The target is a YdeI/OmpD-associated family protein from Actinomycetota.

Target sequence: MAGDLPTLTLADAADWDAWLAANPESPGAWLVIAKKSSTMRTPSYAETVEVALCHGWIDSQARRHDDDSYRQRYTPRRRRSPWSQTNRATAERLIAEARMRPAGLAQVEAAKADGRWEQP

Starting nanobody sequence: QVQLVESGGGMVQPGGSLRLSCAASGFTLSNYSMQWVRRAPGKGPEWVSDINEIDGATYYADSVKGRFTISRDNAKNTLYLQMNSLKPEDTALYYCVKSEIIGNDIIESWGQGTQVTVSS

Predicted starting complex, target first:
Amino acid sequence: MAGDLPTLTLADAADWDAWLAANPESPGAWLVIAKKSSTMRTPSYAETVEVALCHGWIDSQARRHDDDSYRQRYTPRRRRSPWSQTNRATAERLIAEARMRPAGLAQVEAAKADGRWEQP
Amino acid sequence: QVQLVESGGGMVQPGGSLRLSCAASGFTLSNYSMQWVRRAPGKGPEWVSDINEIDGATYYADSVKGRFTISRDNAKNTLYLQMNSLKPEDTALYYCVKSEIIGNDIIESWGQGTQVTVSS
Repeated sequence: MAGDLPTLTLADAADWDAWLAANPESPGAWLVIAKKSSTMRTPSYAETVEVALCHGWIDSQARRHDDDSYRQRYTPRRRRSPWSQTNRATAERLIAEARMRPAGLAQVEAAKADGRWEQP
Repeated sequence: QVQLVESGGGMVQPGGSLRLSCAASGFTLSNYSMQWVRRAPGKGPEWVSDINEIDGATYYADSVKGRFTISRDNAKNTLYLQMNSLKPEDTALYYCVKSEIIGNDIIESWGQGTQVTVSS
């Protein structure tokens, strides 16, 4: 893997969704996320997770960025990546809301097919 | 409480190797993204490497890629950094860092660091 991924400063969840749709072949990106005390306009962590799941991506390492923000790395889910109970619950809700994209649905179906969806 | 204790630093000639260890206590290391960060004299912190807690994928800064290897031993609750082909610019205080997101803020736990000095 390359050492650095692009760092994106996006205004909201819609911008993140659009970037993911335009960049399906990307190996990953860092999102700048405003800390609770900051007035910066960025998506919240929770919003970035939901949108990423819709596209079959997952969060990983967070790093410092500056006094007002941190960076959250997102990458495509790798084959056989584990699913937490929280992410399964979120994905089920997103499916019920008709928000999952084909790539996200494919990841859920793969996990159901190989038993990862039923793990504790 | 959370503790991170780095060791394995020392003085080595250019081209040499060192293996750093970070013994973790107060939490299960494999449940968190873990990283190595270094601070060279007169400089701010520089991310070196991290390992994804979910799938074990590893990431490296361009300056160390191909020379350094991050790994973990979950049974010993210990993170490692194997450093080969060391250069004078690798001279720094090396820290093991645990990161997590709580309430849309990043919370970091740092060890005391272990000194690596590469000189003739």

All structures and binding outcomes here are computed, not measured.

## Round 1: positions 54 and 105

The binder receives p.Ile54Arg and p.Asp105Trp. Its Ile54, in CDR2, rests on target Ile58 and Pro82, while its Asp105, in CDR3, hydrogen-bonds to the backbone of target Lys36. With both mutations, affinity will probably fall sharply. No reliable complex emerges, so neither can be blamed alone, and the starting design remains the parent sequence.

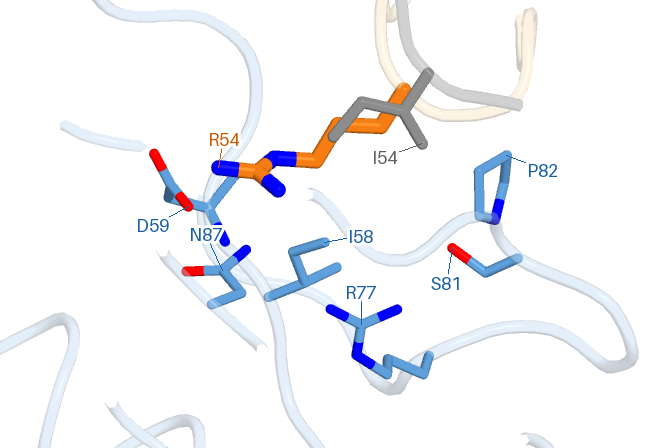
p.Ile54Arg overlaid on the parent's pose near target Ile58 and Pro82, with the old side chain gray, the new orange and target residues blue. Dashes in these pictures mark polar contacts in a single prediction; the text goes by what most predictions agree on, which may be fewer bonds.

## Round 2: positions 104 and 108

Next come p.Asn104Asp and p.Glu108Val in CDR3. Binder Asn104 hydrogen-bonds to the target backbone at Ala34 and Tyr45, and Glu108 touches target Arg64. Against the parent sequence, the pair is predicted to bind far more poorly. Its placement is uncertain; aspartate's inability to donate the amide's hydrogen bonds may contribute.

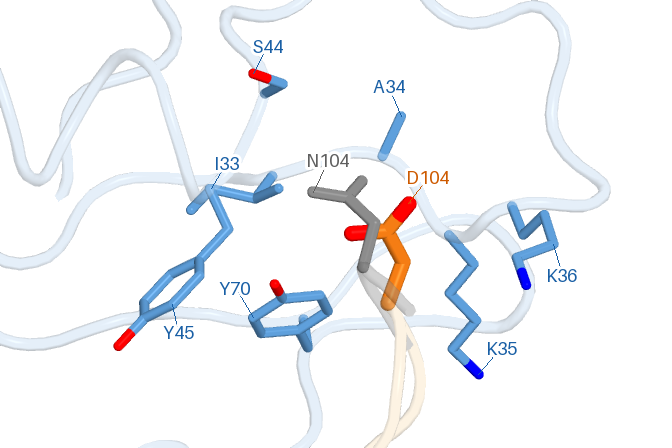
p.Asn104Asp beside target Ala34, Ser44 and Tyr45.

## Round 3: position 52

In CDR2, p.Asn52Gly removes a side chain that only grazes target Asp59 and Ser60. This leaves a stronger predicted binder, which becomes the parent sequence. Glycine makes no lasting contact, and binder Asp55 stops packing against target Arg78, so the contacts do not explain the gain.

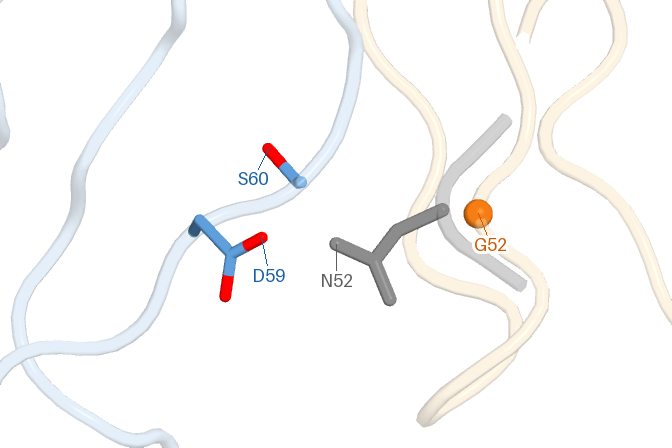
p.Asn52Gly near target Asp59 and Ser60.

## Round 4: position 33

In CDR1, p.Ser33Thr adds a methyl group to a residue lying against target Gln61. I'd call it a heavy loss for predicted binding. Threonine still meets Gln61, but binder Asp105 and Glu108 lose their packing against target Lys36 and Arg64. Perhaps the branch shifts how the whole binder sits.

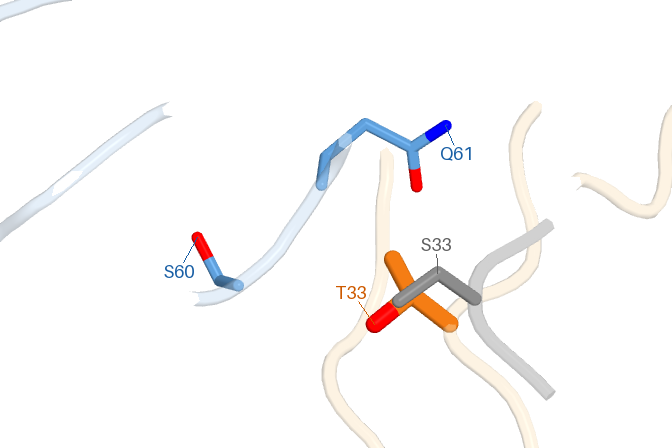
p.Ser33Thr beside target Ser60 and Gln61.

## Round 5: positions 104 and 108

Here p.Asn104Leu replaces the amide bonded to the target backbone, and p.Glu108Trp replaces an acid now salt-bridged to target Arg64. With these mutations, affinity will probably drop steeply. There is no dependable structure to inspect, though neither new side chain could reproduce those polar interactions.

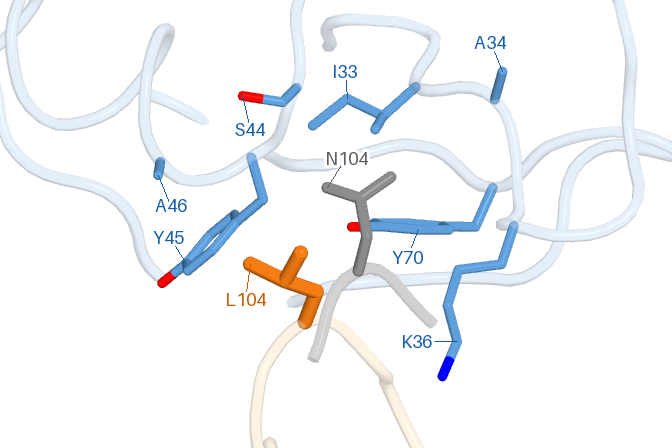
p.Asn104Leu overlaid on the parent's pose near target Ala34 and Tyr45.

## Round 6: positions 103 and 106

This round combines p.Gly103Asp and p.Ile106Leu in CDR3. Binder Gly103 has no stable partner, while Ile106 lies on target Ala62, Arg63 and Tyr70. Compared with the parent sequence, the pair is predicted to bind better, and both are carried forward.

Asp103 forms a salt bridge with target Lys36, and Leu106 keeps isoleucine's partners, although binder Glu108 lets go of target Arg64. The new charge pair is a plausible cause, but neither mutation is tested alone.

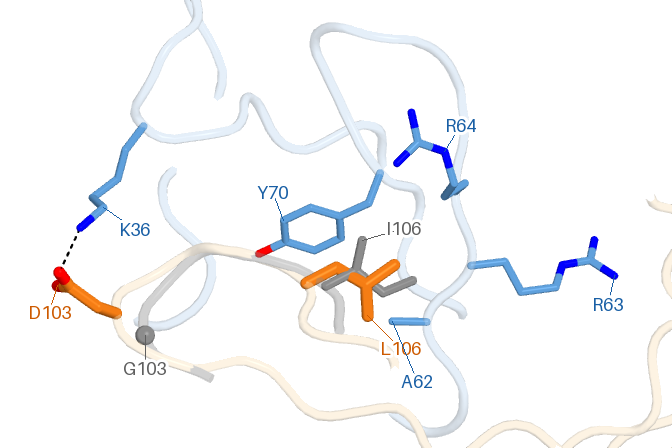
p.Gly103Asp and p.Ile106Leu with target Lys36, Ala62, Arg63 and Tyr70.

## Round 7: position 106

With p.Leu106Asn, a polar group of similar size replaces the leucine on target Ala62, Arg63 and Tyr70. It leaves a much weaker binder in the prediction. Asn106 loses Arg63, and binder Asn104 loses target Ala34 and Ser44, suggesting that nonpolar packing here steadies the neighbouring loop.

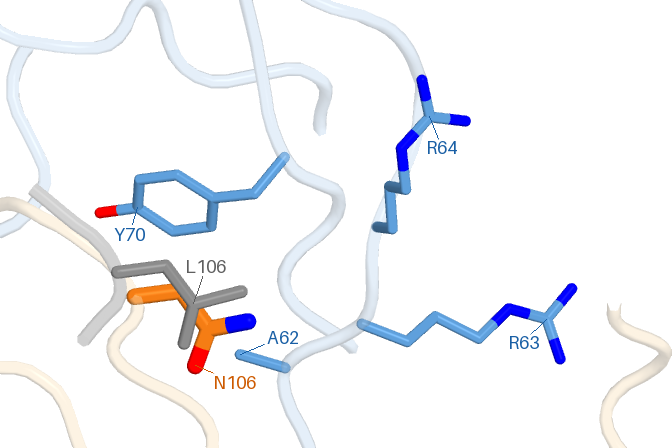
p.Leu106Asn against target Ala62, Arg63 and Tyr70.

## Round 8: positions 35 and 104

The mutations are p.Gln35Glu, at a CDR1 residue brushing target Ala62 and Arg63, and p.Asn104Tyr, at the amide bonded to the target backbone. I'd expect this pair to hurt binding badly. No convincing pose is found. Every Asn104 replacement shares that result, hinting that the small amide matters, though each has a companion mutation.

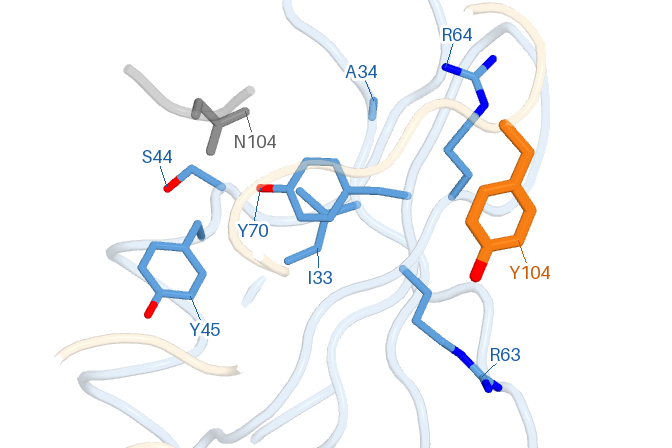
p.Asn104Tyr overlaid on the parent's pose near target Ala34, Tyr45 and Tyr70.

## Round 9: positions 52 and 53

In CDR2, p.Gly52Asn and p.Glu53Tyr change two residues without lasting target contacts. With both in place, affinity will probably stay about the same, and the parent sequence is kept. Asn52 skims target Ser60, and Tyr53 finds no partner. Since glycine was preferred earlier, tyrosine may be offsetting a cost of asparagine.

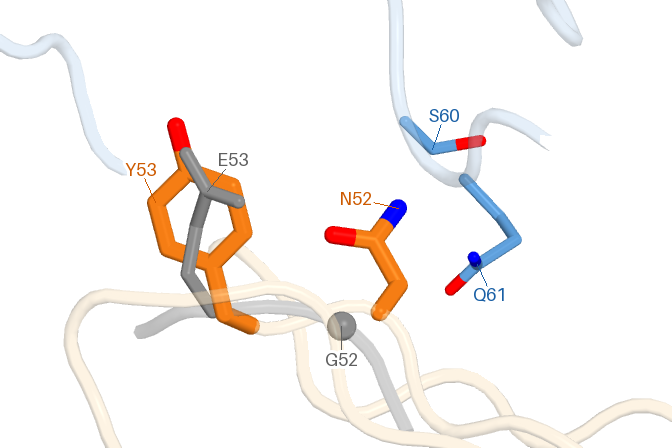
p.Gly52Asn and p.Glu53Tyr near target Ser60 and Gln61.

## Round 10: position 101

In CDR3, p.Ile101Met changes a residue nestled against target Tyr45 and Tyr70. Relative to the parent sequence, it is predicted to bind far worse. Methionine keeps only Tyr70, and binder Asn104 loses hydrogen bonds to both target tyrosines. Compact, branched isoleucine may brace the loop better than a flexible chain.

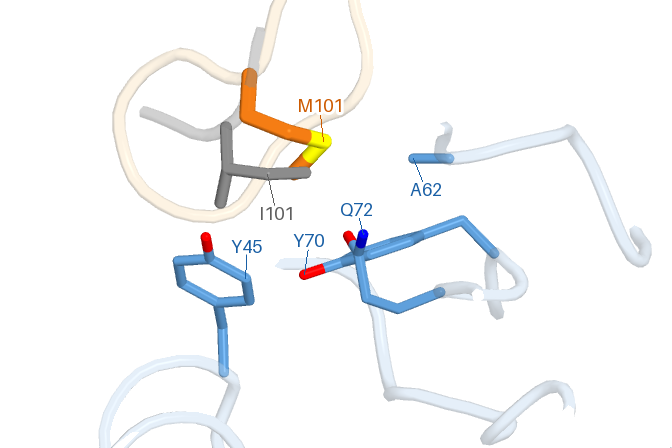
p.Ile101Met beside target Tyr45 and Tyr70.

## Round 11: positions 52 and 101

Now p.Gly52His adds a ring at a position without steady contacts, and p.Ile101Tyr adds another where isoleucine meets the target tyrosines. Together they leave the modelled binder far weaker. The complex cannot be placed reliably; crowding at either site is a possible reason.

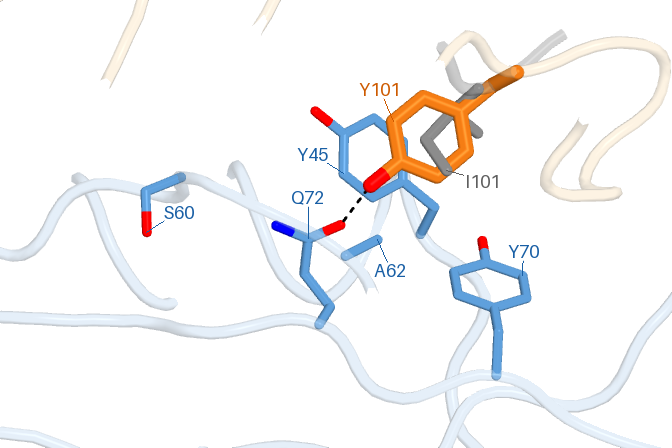
p.Ile101Tyr near target Tyr45, Tyr70 and Gln72.

## Round 12: positions 53 and 54

This round pairs p.Glu53Tyr with p.Ile54His. Binder Glu53 has no regular partner, and Ile54 touches target Pro82. I'd call the pair a winner for predicted binding, and both join the parent sequence.

Tyr53 lies against target Asp59 and Ser60, hydrogen-bonding to Asp59. His54 meets target Ile58 and hydrogen-bonds to target Ser81, while binder Asp55 gains a salt bridge to target Arg78. Rings with polar groups seem to suit this mixed surface. Tyr53 found no partner in round 9, so its fit may depend on Gly52, His54 or both.

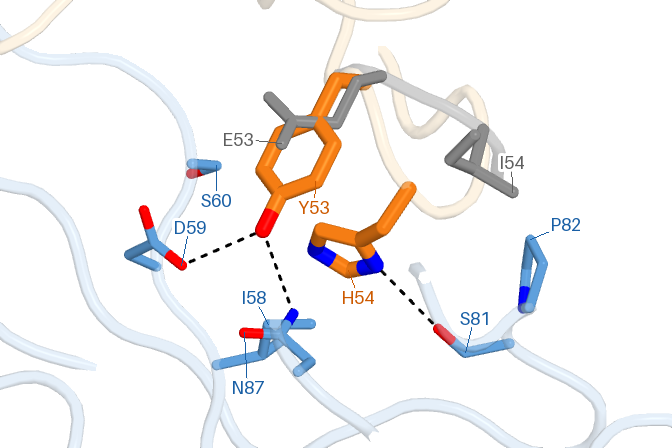
p.Glu53Tyr and p.Ile54His near target Ile58, Asp59 and Ser81, with the old binder overlaid on the new pose.

## Round 13: position 55

Binder Asp55 touches target Ser81 and pairs with target Arg78. In the event of p.Asp55Val, affinity will probably decrease. Valine only brushes target Arg80, Ser81 and Pro82, and the missing salt bridge is the likely cost.

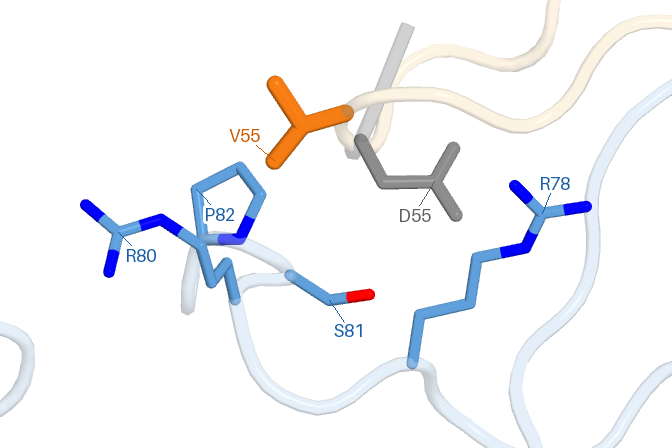
p.Asp55Val near target Arg78 and Ser81.

## Round 14: positions 33 and 59

Here p.Ser33Gly trims the residue on target Gln61, and p.Tyr59Arg replaces a CDR2 ring lying on target Arg73. Against the parent sequence, the result is a poorer predicted binder. Gly33 hardly reaches the target, and Arg59 sits near the positive charges of target Arg73 and Arg78. Lost packing and repulsion could both contribute.

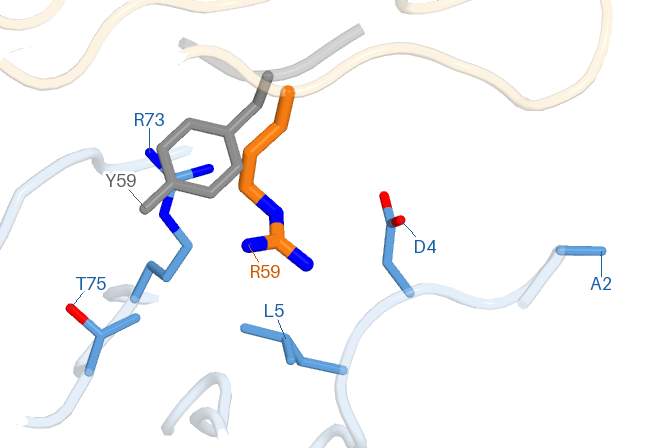
p.Tyr59Arg beside target Arg73 and Thr75.

## Round 15: positions 55 and 106

With p.Asp55Lys, the charge facing target Arg78 is reversed, while p.Leu106Val shortens the side chain on target Ala62, Arg63 and Tyr70. They leave a binder expected to be much weaker. Val106 retains those partners, but Lys55 has none, and binder Tyr53 loses target Asp59 and Ser60. This points toward the charge reversal without isolating it.

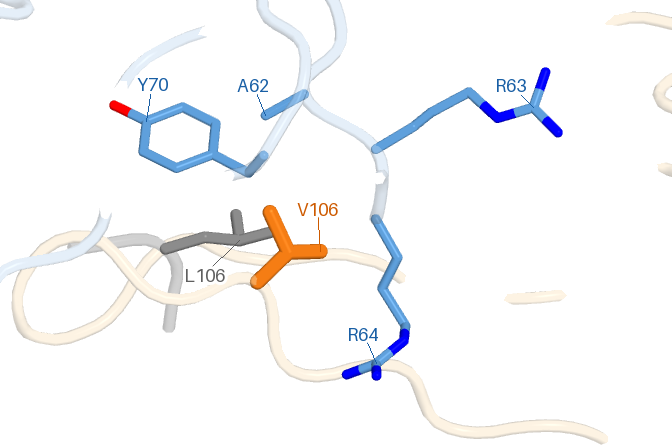
p.Leu106Val against target Ala62, Arg63, Arg64 and Tyr70.

## Round 16: positions 54 and 106

Next, p.His54Phe replaces the ring bonded to target Ser81, and p.Leu106Glu replaces the leucine on target Ala62, Arg63 and Tyr70. I'd count this as a large predicted loss. No trustworthy pose results; losing a hydrogen bond and burying a charge are both possible causes.

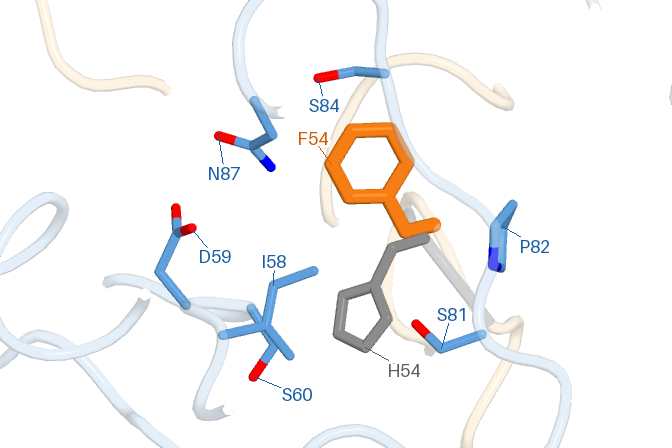
p.His54Phe near target Ile58, Ser81 and Pro82.

## Round 17: positions 54 and 105

The mutations p.His54Arg and p.Asp105Tyr replace residues that hydrogen-bond to target Ser81 and the target's Lys36 backbone, respectively. With both, affinity will probably fall a long way. As in round 1, arginine at 54 with an aromatic at 105 yields no credible complex, and their effects cannot be separated.

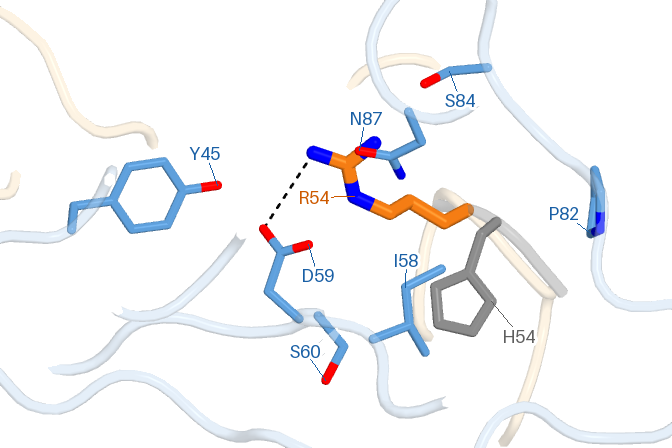
p.His54Arg near target Ile58, Asp59 and Pro82.

## Round 18: positions 35 and 103

Here p.Gln35Tyr changes a residue now resting on target Gln61, and p.Asp103Gln neutralizes the partner of target Lys36. Next to the parent sequence, this variant is predicted to bind less well. Tyr35 meets target Arg63 instead, and Gln103 only grazes Lys36. The lost salt bridge may outweigh new hydrogen bonds from CDR1.

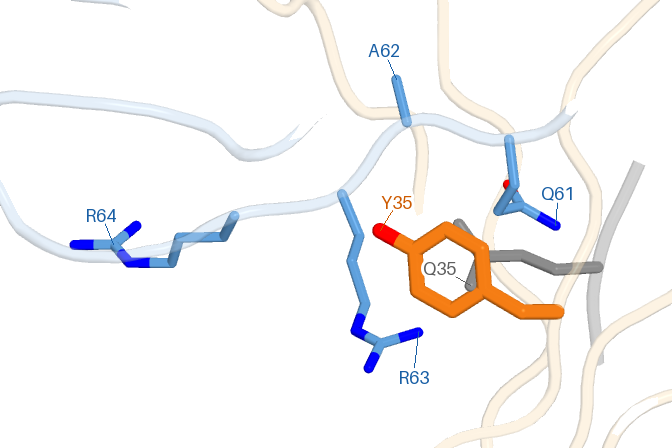
p.Gln35Tyr beside target Gln61 and Arg63.

## Round 19: positions 101 and 105

With p.Ile101Trp and p.Asp105Glu, the side chains on target Tyr45 and Tyr70 and on target Lys36 both grow. The pair leaves a weaker predicted binder. Trp101 adds target Ile33, Ala62 and Gln72 as partners, and Glu105 adds a hydrogen bond to target Tyr70. However, binder Tyr53, Ser99 and Asp103 each lose some contact, so extra bulk may disturb the fit elsewhere.

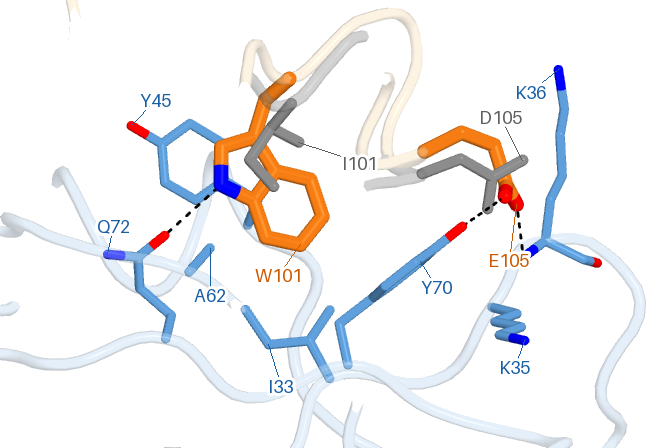
p.Ile101Trp and p.Asp105Glu among target Lys36, Tyr45, Tyr70 and Gln72.

## What this target wants

The best design carries p.Asn52Gly, p.Glu53Tyr, p.Ile54His, p.Gly103Asp and p.Ile106Leu, and is predicted to bind far better than the start.

Final sequence: QVQLVESGGGMVQPGGSLRLSCAASGFTLSNYSMQWVRRAPGKGPEWVSDIGYHDGATYYADSVKGRFTISRDNAKNTLYLQMNSLKPEDTALYYCVKSEIIDNDLIESWGQGTQVTVSS

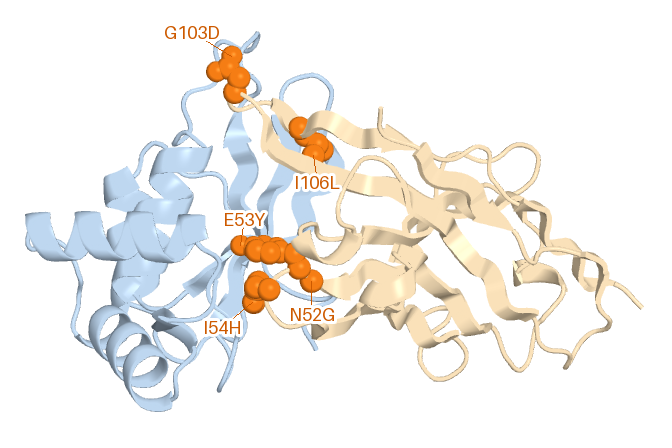
The final complex, with the target pale blue, the binder pale orange and side chains that differ from the start as orange spheres.

In CDR3, the predictions favor branched nonpolar residues, Ile101 and Leu106, around target Tyr70, and Asn104's amide against the target backbone. They also favor aspartates at 103 and 105 beside target Lys36. In CDR2, they prefer glycine at 52, hydrogen-bonding rings at 53 and 54, and Asp55 facing target Arg78. Binder Tyr59 and the never-mutated Asp50 hold target Arg73, while the small Ser33 fits against target Gln61.

The predictions argue against branching at binder position 33, longer side chains at 101 and polar ones at 106. Less certainly, since the evidence comes from paired mutations, they disfavor replacing Asn104 or putting positive charge at 54, 55 or 59.